Minibinder design against a Pseudorhodobacter Hint domain-containing protein

The target was a Hint domain-containing protein from Pseudorhodobacter.

Target sequence: MTYHTALFEPTSARLSEGIVAGTTVLTLSGEKRVEALKVGDRIITRSGARSLRAVRQIVYPAVNLVSISAAAFGVEQPQENILVLPDQGVLIRGQRAKALCGVAQAVIAARELTDGEFIRMETHFTASVFALEFDHPEVIIADGIELTCTPATVAA

Starting binder sequence: MSSSAESREKKRAIVRGLRRFPIGTEDWLEELLGVSDETFRKALRAELSYAEDEGFDPNFIRLLRDALEFLEEENR

Backbone model:
């Protein structure tokens, strides 16, 4: 007799950071949808190409997400609408950071970037959400947006 | 050997990653998408040598080195 374990753990874990299925992530092998990533994939990060150590997936029955419209931060930033958890860290730099924060770069939670029009809080009745784990805090490139991946033991 | 489409995807991803650094090579890097795989690797190796000599951003150098190592391992 063989028993199946569910693919998600809704009662034991909450993700602080995460991106929704369908979002593409930049790797040395090309752009890959987050749900297709595997442990050991070489993810392009701001600190080099890092080996993915773990992927956590939770299928939420109801969840608040931040929708970031295509081009909300500039040309191809993001390339398409993306959905992230509200506490997802977004690295903003260059002219955008100067305009928003008066600094050269900043990590800002997605919920703090909402403007009610191009970056919006949305309630979804279900979503498959992924969190990527590395040996150290990293910044990945997802659809042209730089997103933080904070290890669980150092999550802010 | 991987298909030419897969090869182009790898080169495009590497170039897009490297272009995130404001180092003045952004347009030149895009031109590399049209060259042979061998020429692409040679150009990245030359850029790595130049970047190390000129003291470029360590994270740019790290990504460039990691990308070259990845491509050279596949070419073994």
């Amino acid at each position: 007799m063989t028993y199946h374990t569910a693919l998600f753990e809704p009662t034991s874990a909450r993700l602080s950071e995460g991106i929704v299925a369908g979002t593409t992530v930049l790797t040395l092998s090309g752009e890959k949808r987050v749900e297709a990533l595997k442990v050991g994939d070489r993810i392009i990060t701001r600190s080099g190409a890092r080996s993915l150590r773990a992927v956590r997936q939770i299928v939420y029955p109801a969840v608040n997400l931040v929708s970031i419209s295509a081009a909300a931060f500039g040309v191809e930033q993001p390339q398409e609408n993306i959905l992230v958890l509200p506490d997802q860290g977004v690295l903003i730099r260059g002219q955008r950071a100067k305009a928003l924060c008066g600094v050269a770069q900043a990590v800002i939670a997605a919920r703090e970037l909402t403007d009610g029009e191009f970056i919006r809080m949305e309630t979804h009745f279900t979503a498959s959400v992924f969190a990527l784990e590395f040996d150290h805090p990293e910044v990945i490139i997802a659809d042209g947006i730089e997103l933080t991946c904070t290890p669980a033991t150092v999550a802010a | 050997m991987s298909s030419s489409a897969e090869s182009r995807e790898k080169k495009r991803a590497i170039v897009r990653g490297l272009r995130r650094f404001p180092i003045g090579t952004e347009d030149w890097l895009e031109e590399l998408l049209g060259v042979s795989d061998e020429t692409f690797r040679k150009a990245l190796r030359a850029e790595l040598s130049y970047a190390e000599d000129e003291g470029f951003d360590p994270n740019f150098i790290r990504l460039l080195r990691d990308a070259l190592e990845f491509l050279e391992e596949e070419n073994r």

All structures and outcomes described here were computed predictions, and none was measured in a laboratory.

1. The first variant was E9G+F70R. In the binder, E9 on helix 1 had grazed target S29, G30 and E31, while F70 on helix 4 had rested against target L28 and S29. Predicted affinity decreased, and the starting design remained the parent sequence. No reliable binding pose emerged. Putting a charged side chain against a leucine may have cost hydrophobic contact, and glycine may also have loosened helix 1.

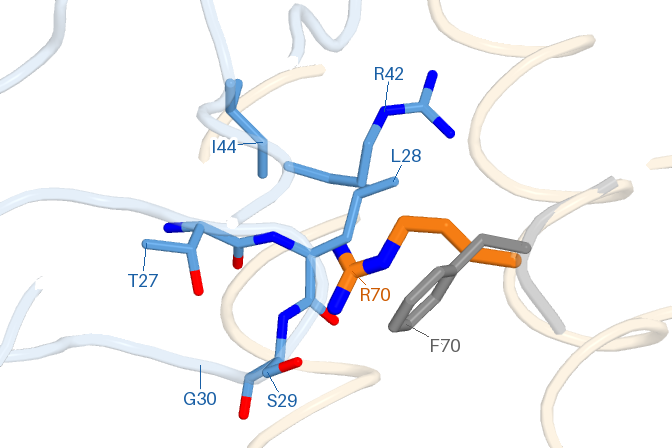
F70R overlaid on the parent's pose near target L28, S29 and R42, with the old side chain in gray, the new one in orange and target residues in blue. Only one of the repeated predictions is pictured each time, with dashes for its possible hydrogen bonds; the text goes by what most predictions agree on, which may be fewer bonds.

2. R20E+N59E+R62E introduced three acidic residues. On helix 1, R20 had touched target I141, formed a salt bridge with E146 and hydrogen-bonded to R93 and the G144 backbone. On helix 4, N59 had met target R46 and S47, and R62 had met G48. The mutations decreased predicted affinity and left the binder's placement uncertain. Repulsion between binder E20 and target E146 was one plausible cause.

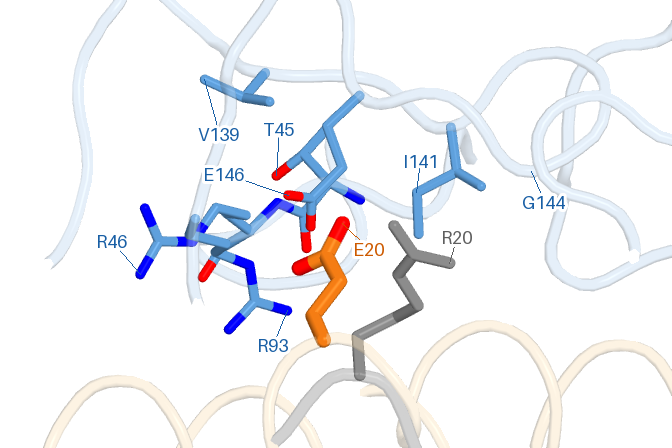
R20E overlaid on the parent's pose, with target R93, I141, G144 and E146.

3. F21W+F70A changed two aromatic residues: F21, in a binder loop, had leaned on target R46, and F70 on target L28 and S29. Predicted affinity decreased. The complex could not be modelled reliably, perhaps because alanine was too short to cover target L28 or tryptophan too large for its site.

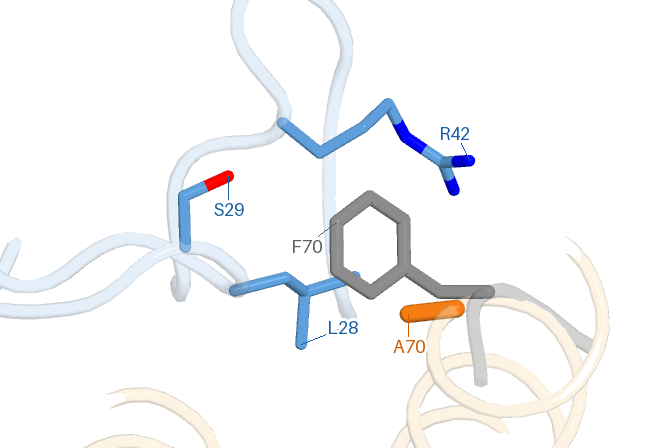
F70A superimposed on the parent's pose, with target L28, S29 and R42.

4. Both mutations in L63I+D66A lay on helix 4, where L63 had contacted target I44 and G48, and D66 had hydrogen-bonded to the backbone of target A49. The result was a decrease in predicted affinity, with no dependable pose. Alanine had no side-chain group to make that bond, and isoleucine's branching may have fitted the surface less well.

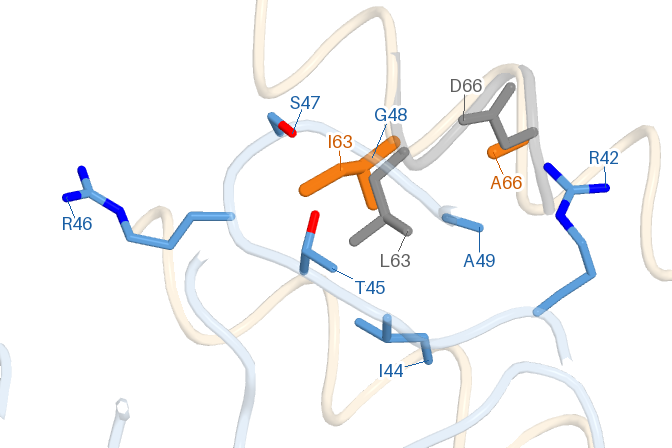
D66A+L63I overlaid on the parent's pose, with target R42, I44, G48 and A49.

5. Next came R12L+R62E+A67V. Binder R12 on helix 1 had made no consistent contact, R62 had touched target G48 near R50, and A67 on helix 4 had brushed target L28. Predicted affinity decreased. Glutamate might have been expected to suit the positive target R50, but without a trustworthy pose the contacts offered no explanation.

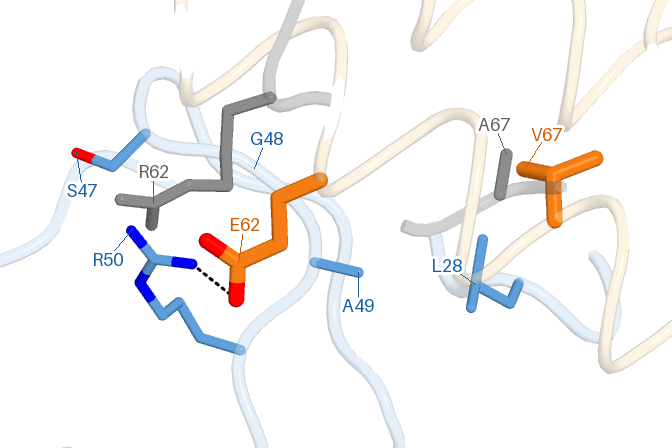
R62E+A67V with target L28, G48 and R50.

6. In K10R+R20Y+V35T, binder K10 on helix 1 had touched target S29, and loop residue V35 had no stable contact. R20 had paired with target E146 but also sat near the like-charged R93. Predicted affinity increased greatly, and this variant became the parent sequence. Y20 lay against target I141 and E146, kept a hydrogen bond to the G144 backbone and bonded to R46 through its own backbone. Binder R10 still touched target S29, and T35 stayed off the interface. Tyrosine probably helped by filling the site without repelling target R93, although it was not tested alone.

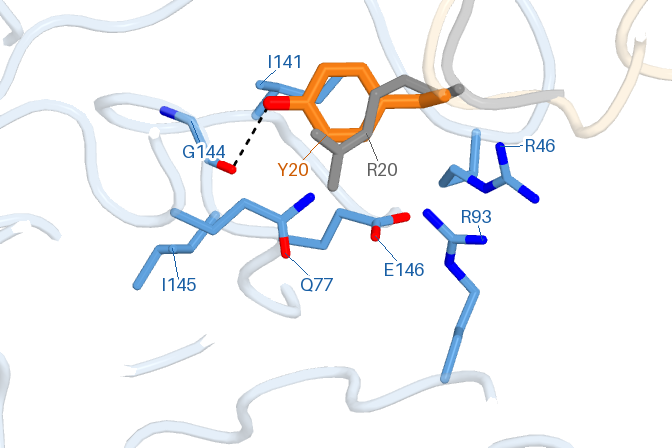
R20Y with target R46, R93, I141, G144 and E146.

7. S49D+R62Q combined a mutation on helix 3, where S49 had no lasting target contact, with replacement of R62, which had been close to target R50. Predicted affinity increased, so both mutations were carried forward. Q62 only skimmed target S47 and G48, and binder A13 lost its contact with target L26. The gain may therefore have come from relieving charge repulsion, though a contribution from D49 could not be excluded.

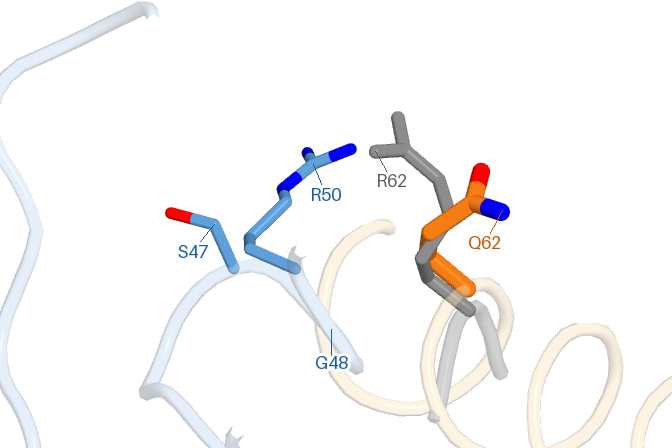
R62Q with target S47, G48 and R50.

8. Y20F+D66E made two conservative substitutions. Binder Y20 had hydrogen-bonded to the target G144 backbone, and D66 by now had a salt bridge to target R42 alongside its bond to A49. This variant showed decreased predicted affinity. F20 kept the ring contacts and gained a backbone bond to target R93, but lost the bond to G144. E66 still held target A49, while its salt bridge moved from R42 to R50. The missing hydroxyl, the longer acid or both could have been responsible.

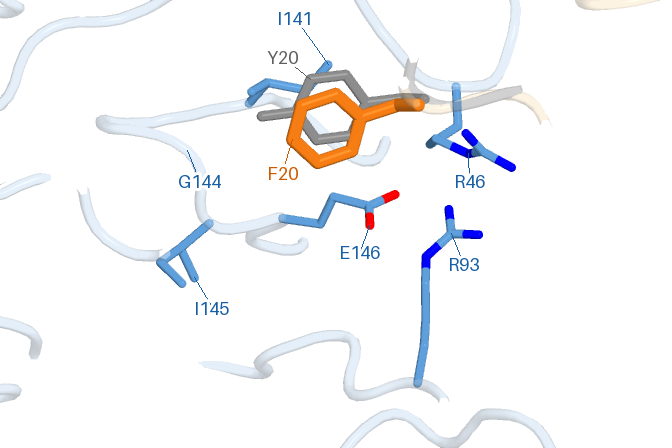
Y20F with target R93, I141, G144 and E146.

9. F21W+D66W+F70L altered the binder's contacts with target R46 (from F21), R42 and A49 (from D66), and L28 and R42 (from F70). There was a large decrease in predicted affinity, and no well-defined complex formed in the prediction. Tryptophan at 66 could not supply the salt bridge, and two bulkier residues may have crowded the interface.

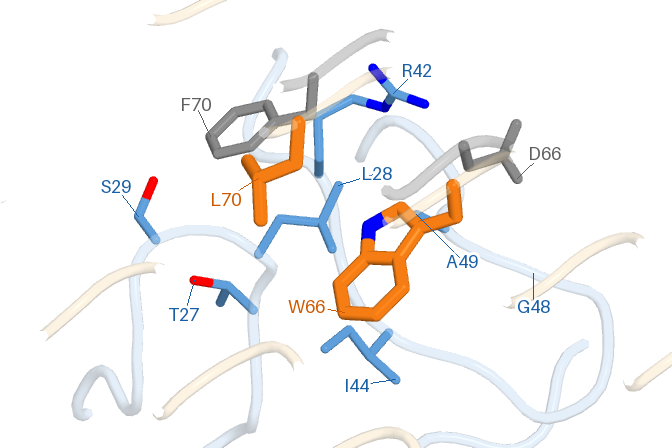
D66W+F70L superimposed on the parent's pose, with target L28, R42 and A49.

10. Before R10V+F21Q+L63I, binder R10 had touched target S29, F21 had lain on R46, and L63 had reached I44 and G48. Predicted affinity decreased sharply. V10 kept its contact, but Q21 only grazed target T45 and R46, and I63 no longer reached I44. Binder Y20 also lost its bond to target R46, and F70 its contact with R42. Poorer packing at 21 and 63 may have unsettled the neighboring interactions.

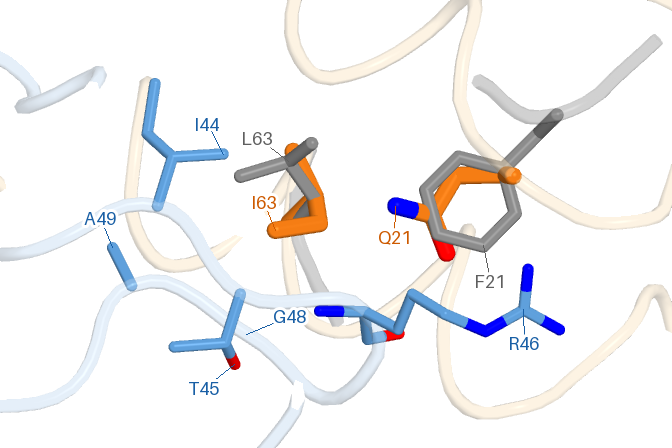
L63I+F21Q with target I44, T45, R46 and G48.

11. D53E+Q62R lengthened a helix 3 residue outside the interface and restored arginine at 62, where glutamine had lightly touched target S47 and G48. Predicted affinity was essentially unchanged, and the parent sequence was kept. R62 rested on target G48 but again approached R50. Added contact may have offset repulsion, and the result cautioned against crediting the gain in variant 7 to charge removal alone.

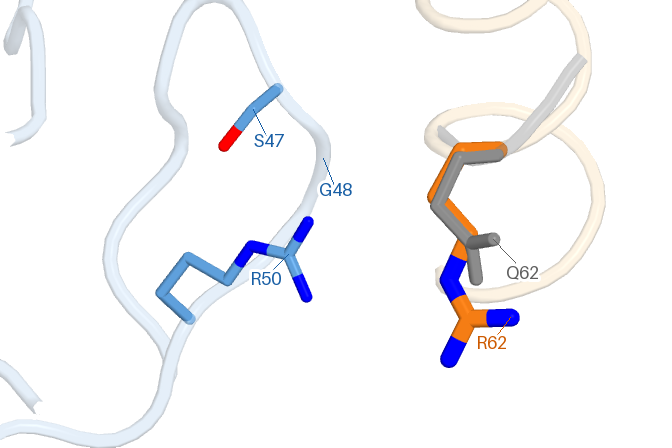
Q62R with target S47, G48 and R50.

12. A13Y+Q62H placed rings at two binder positions. A13 on helix 1 had sat against target G30, and Q62 had brushed target S47 and G48. The pair greatly decreased predicted affinity, leaving no credible pose. Tyrosine was probably too large for a spot where the helix ran close to the target, although histidine's effect was not separated.

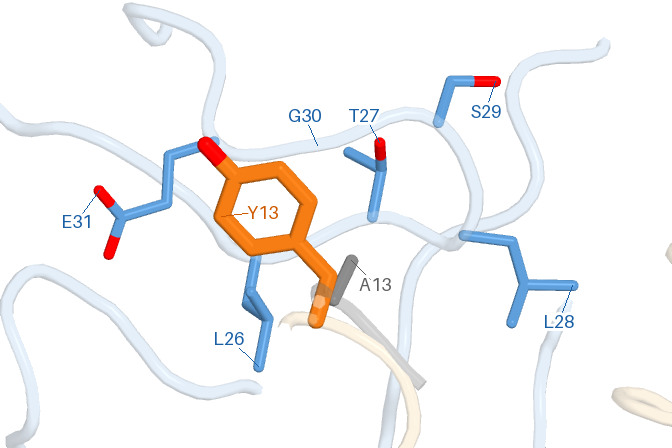
A13Y with target L26, L28, G30 and E31.

13. In I14T+F21M, binder I14 on helix 1 had been in marginal contact with target L28, while F21 had covered target R46. Predicted affinity decreased steeply. M21 still met R46, but T14 made no consistent contact, and binder A13 and F70 lost target G30 and R42, respectively. Flexible methionine may have replaced the flat ring poorly, or threonine may have weakened the packing of helix 1.

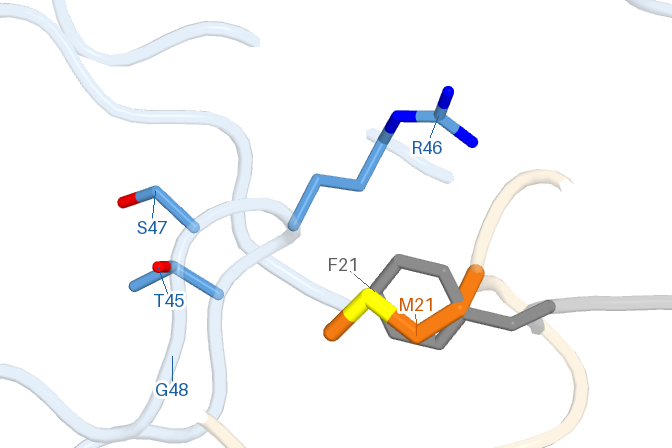
F21M with target T45, R46 and S47.

14. G17M+D66F added hydrophobic bulk. Binder G17 on helix 1 had just reached target L26 and I44, and D66 had engaged target R42 and A49. A large decrease in predicted affinity followed, and the binder could not be placed with confidence. Phenylalanine could not make aspartate's polar interactions, and methionine may have lacked room.

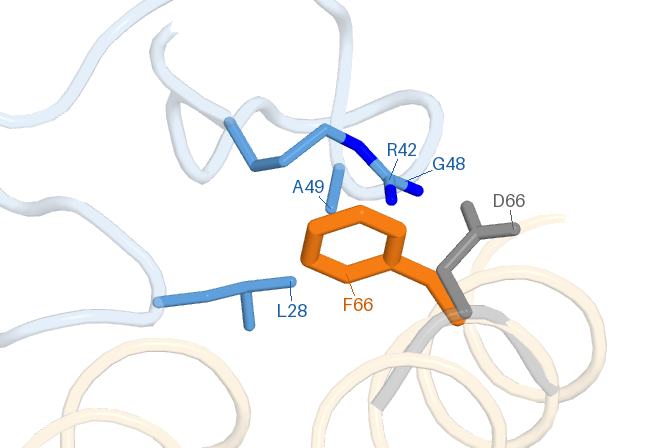
D66F overlaid on the parent's pose, with target L28, R42 and A49.

15. R19K+F21Y+Q62Y changed binder R19, a helix 1 residue salt-bridged to target E76, along with F21 beside target R46 and Q62 beside S47 and G48. Predicted affinity decreased strongly. Y21 added a hydrogen bond to the target R46 backbone, binder A13 regained target L26, and Y62 remained peripheral. K19, however, lost the salt bridge, which may have outweighed those additions.

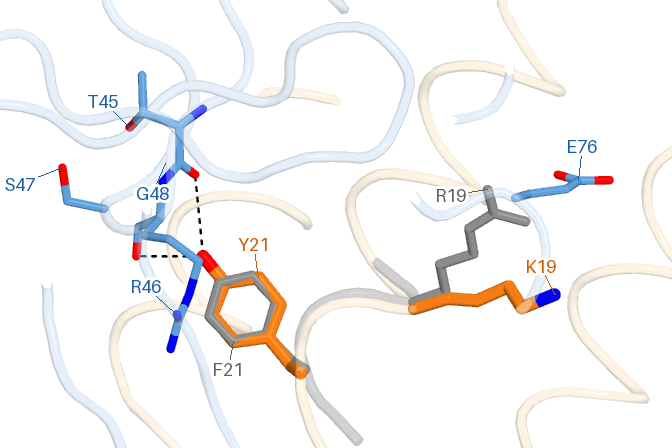
F21Y+R19K with target R46, S47 and E76.

16. In E9Q+F21L+D66G, the outgoing binder residues had contacted target G30 (from E9), R46 (from F21), and R42 and A49 (from D66). Predicted affinity decreased by a wide margin, with no reliable pose to inspect. Likely contributors were the loss of the ring at 21 and the acid at 66, along with glycine's tendency to destabilize helices.

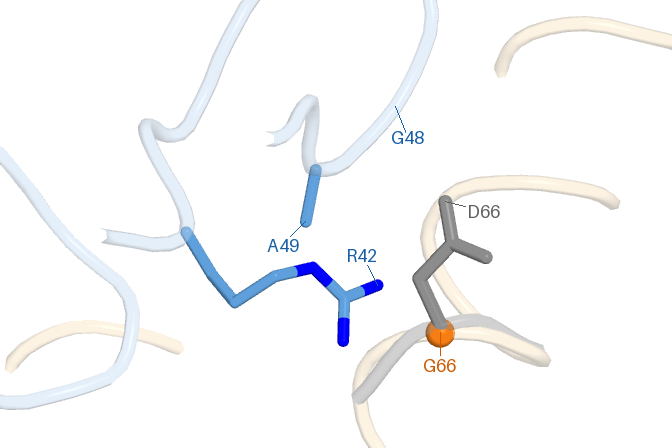
D66G superimposed on the parent's pose, with target R42, G48 and A49.

17. E9R+W28Y reversed the charge of binder E9, which had touched target G30, and changed W28 on helix 2, which had no regular target contact. Predicted affinity increased, making this the parent sequence. R9 reached both S29 and G30 of the target, while binder A13 lost G30 and Y28 stayed off the interface. Arginine's reach, and perhaps its attraction to nearby target E31, may have helped. No salt bridge appeared there, however, and Y28 could have acted through the binder's fold.

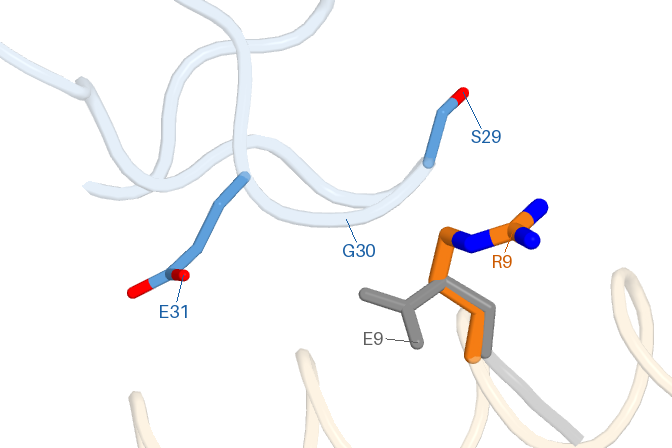
E9R with target S29, G30 and E31.

18. L63N+F70H made two helix 4 residues more polar. L63 had rested on target G48, and F70 had spanned target L28, S29 and R42. Predicted affinity decreased sharply. N63 kept G48 and added hydrogen bonds to the backbones of target T45 and R46, while H70 retained only L28. The new bonds probably did not repay the cost of burying polar groups and losing hydrophobic contact.

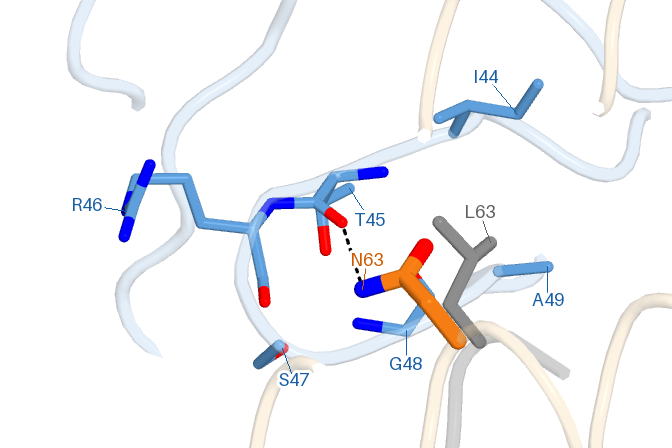
L63N with target I44, T45, R46 and G48.

The best design overall was variant 17, which carried E9R+K10R+R20Y+W28Y+V35T+S49D+R62Q. Its predicted affinity was far above that of the starting design, and its interface was modelled with confidence.

Final binder sequence: MSSSAESRRRKRAIVRGLRYFPIGTEDYLEELLGTSDETFRKALRAELDYAEDEGFDPNFIQLLRDALEFLEEENR

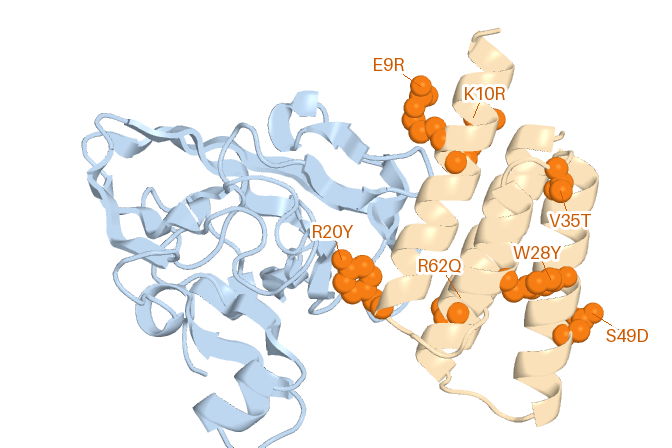
The final complex, with the target in pale blue, the binder in pale orange and side chains that differ from the start as orange spheres.

The predictions favored an interface carried by binder helix 1, the loop after it and helix 4. On helix 1, they favored tyrosine at 20, with a ring for target I141 and E146 and a hydroxyl able to bond to the G144 backbone. The best design also had arginine at 9 against target S29 and G30, arginine at 16 paired with target E31, the original arginine at 19, and small residues at 13 and 17. In the loop, phenylalanine at 21 covered target R46. On helix 4, the preferred set was N59 against target R46 and S47, Q62 and hydrophobic L63 against G48, a short acid at 66 for R42 and the A49 backbone, and phenylalanine at 70 over L28, S29 and R42. Position 62 also appeared to tolerate arginine.

The predictions disfavored variants with an acid at binder position 20 or 62, or with bulk at 13 or 17. Every variant that replaced binder F21, L63, D66 or F70 had lower predicted affinity, even when it added hydrogen bonds. Because mutations always came in combination, these preferences for individual positions remained inferences.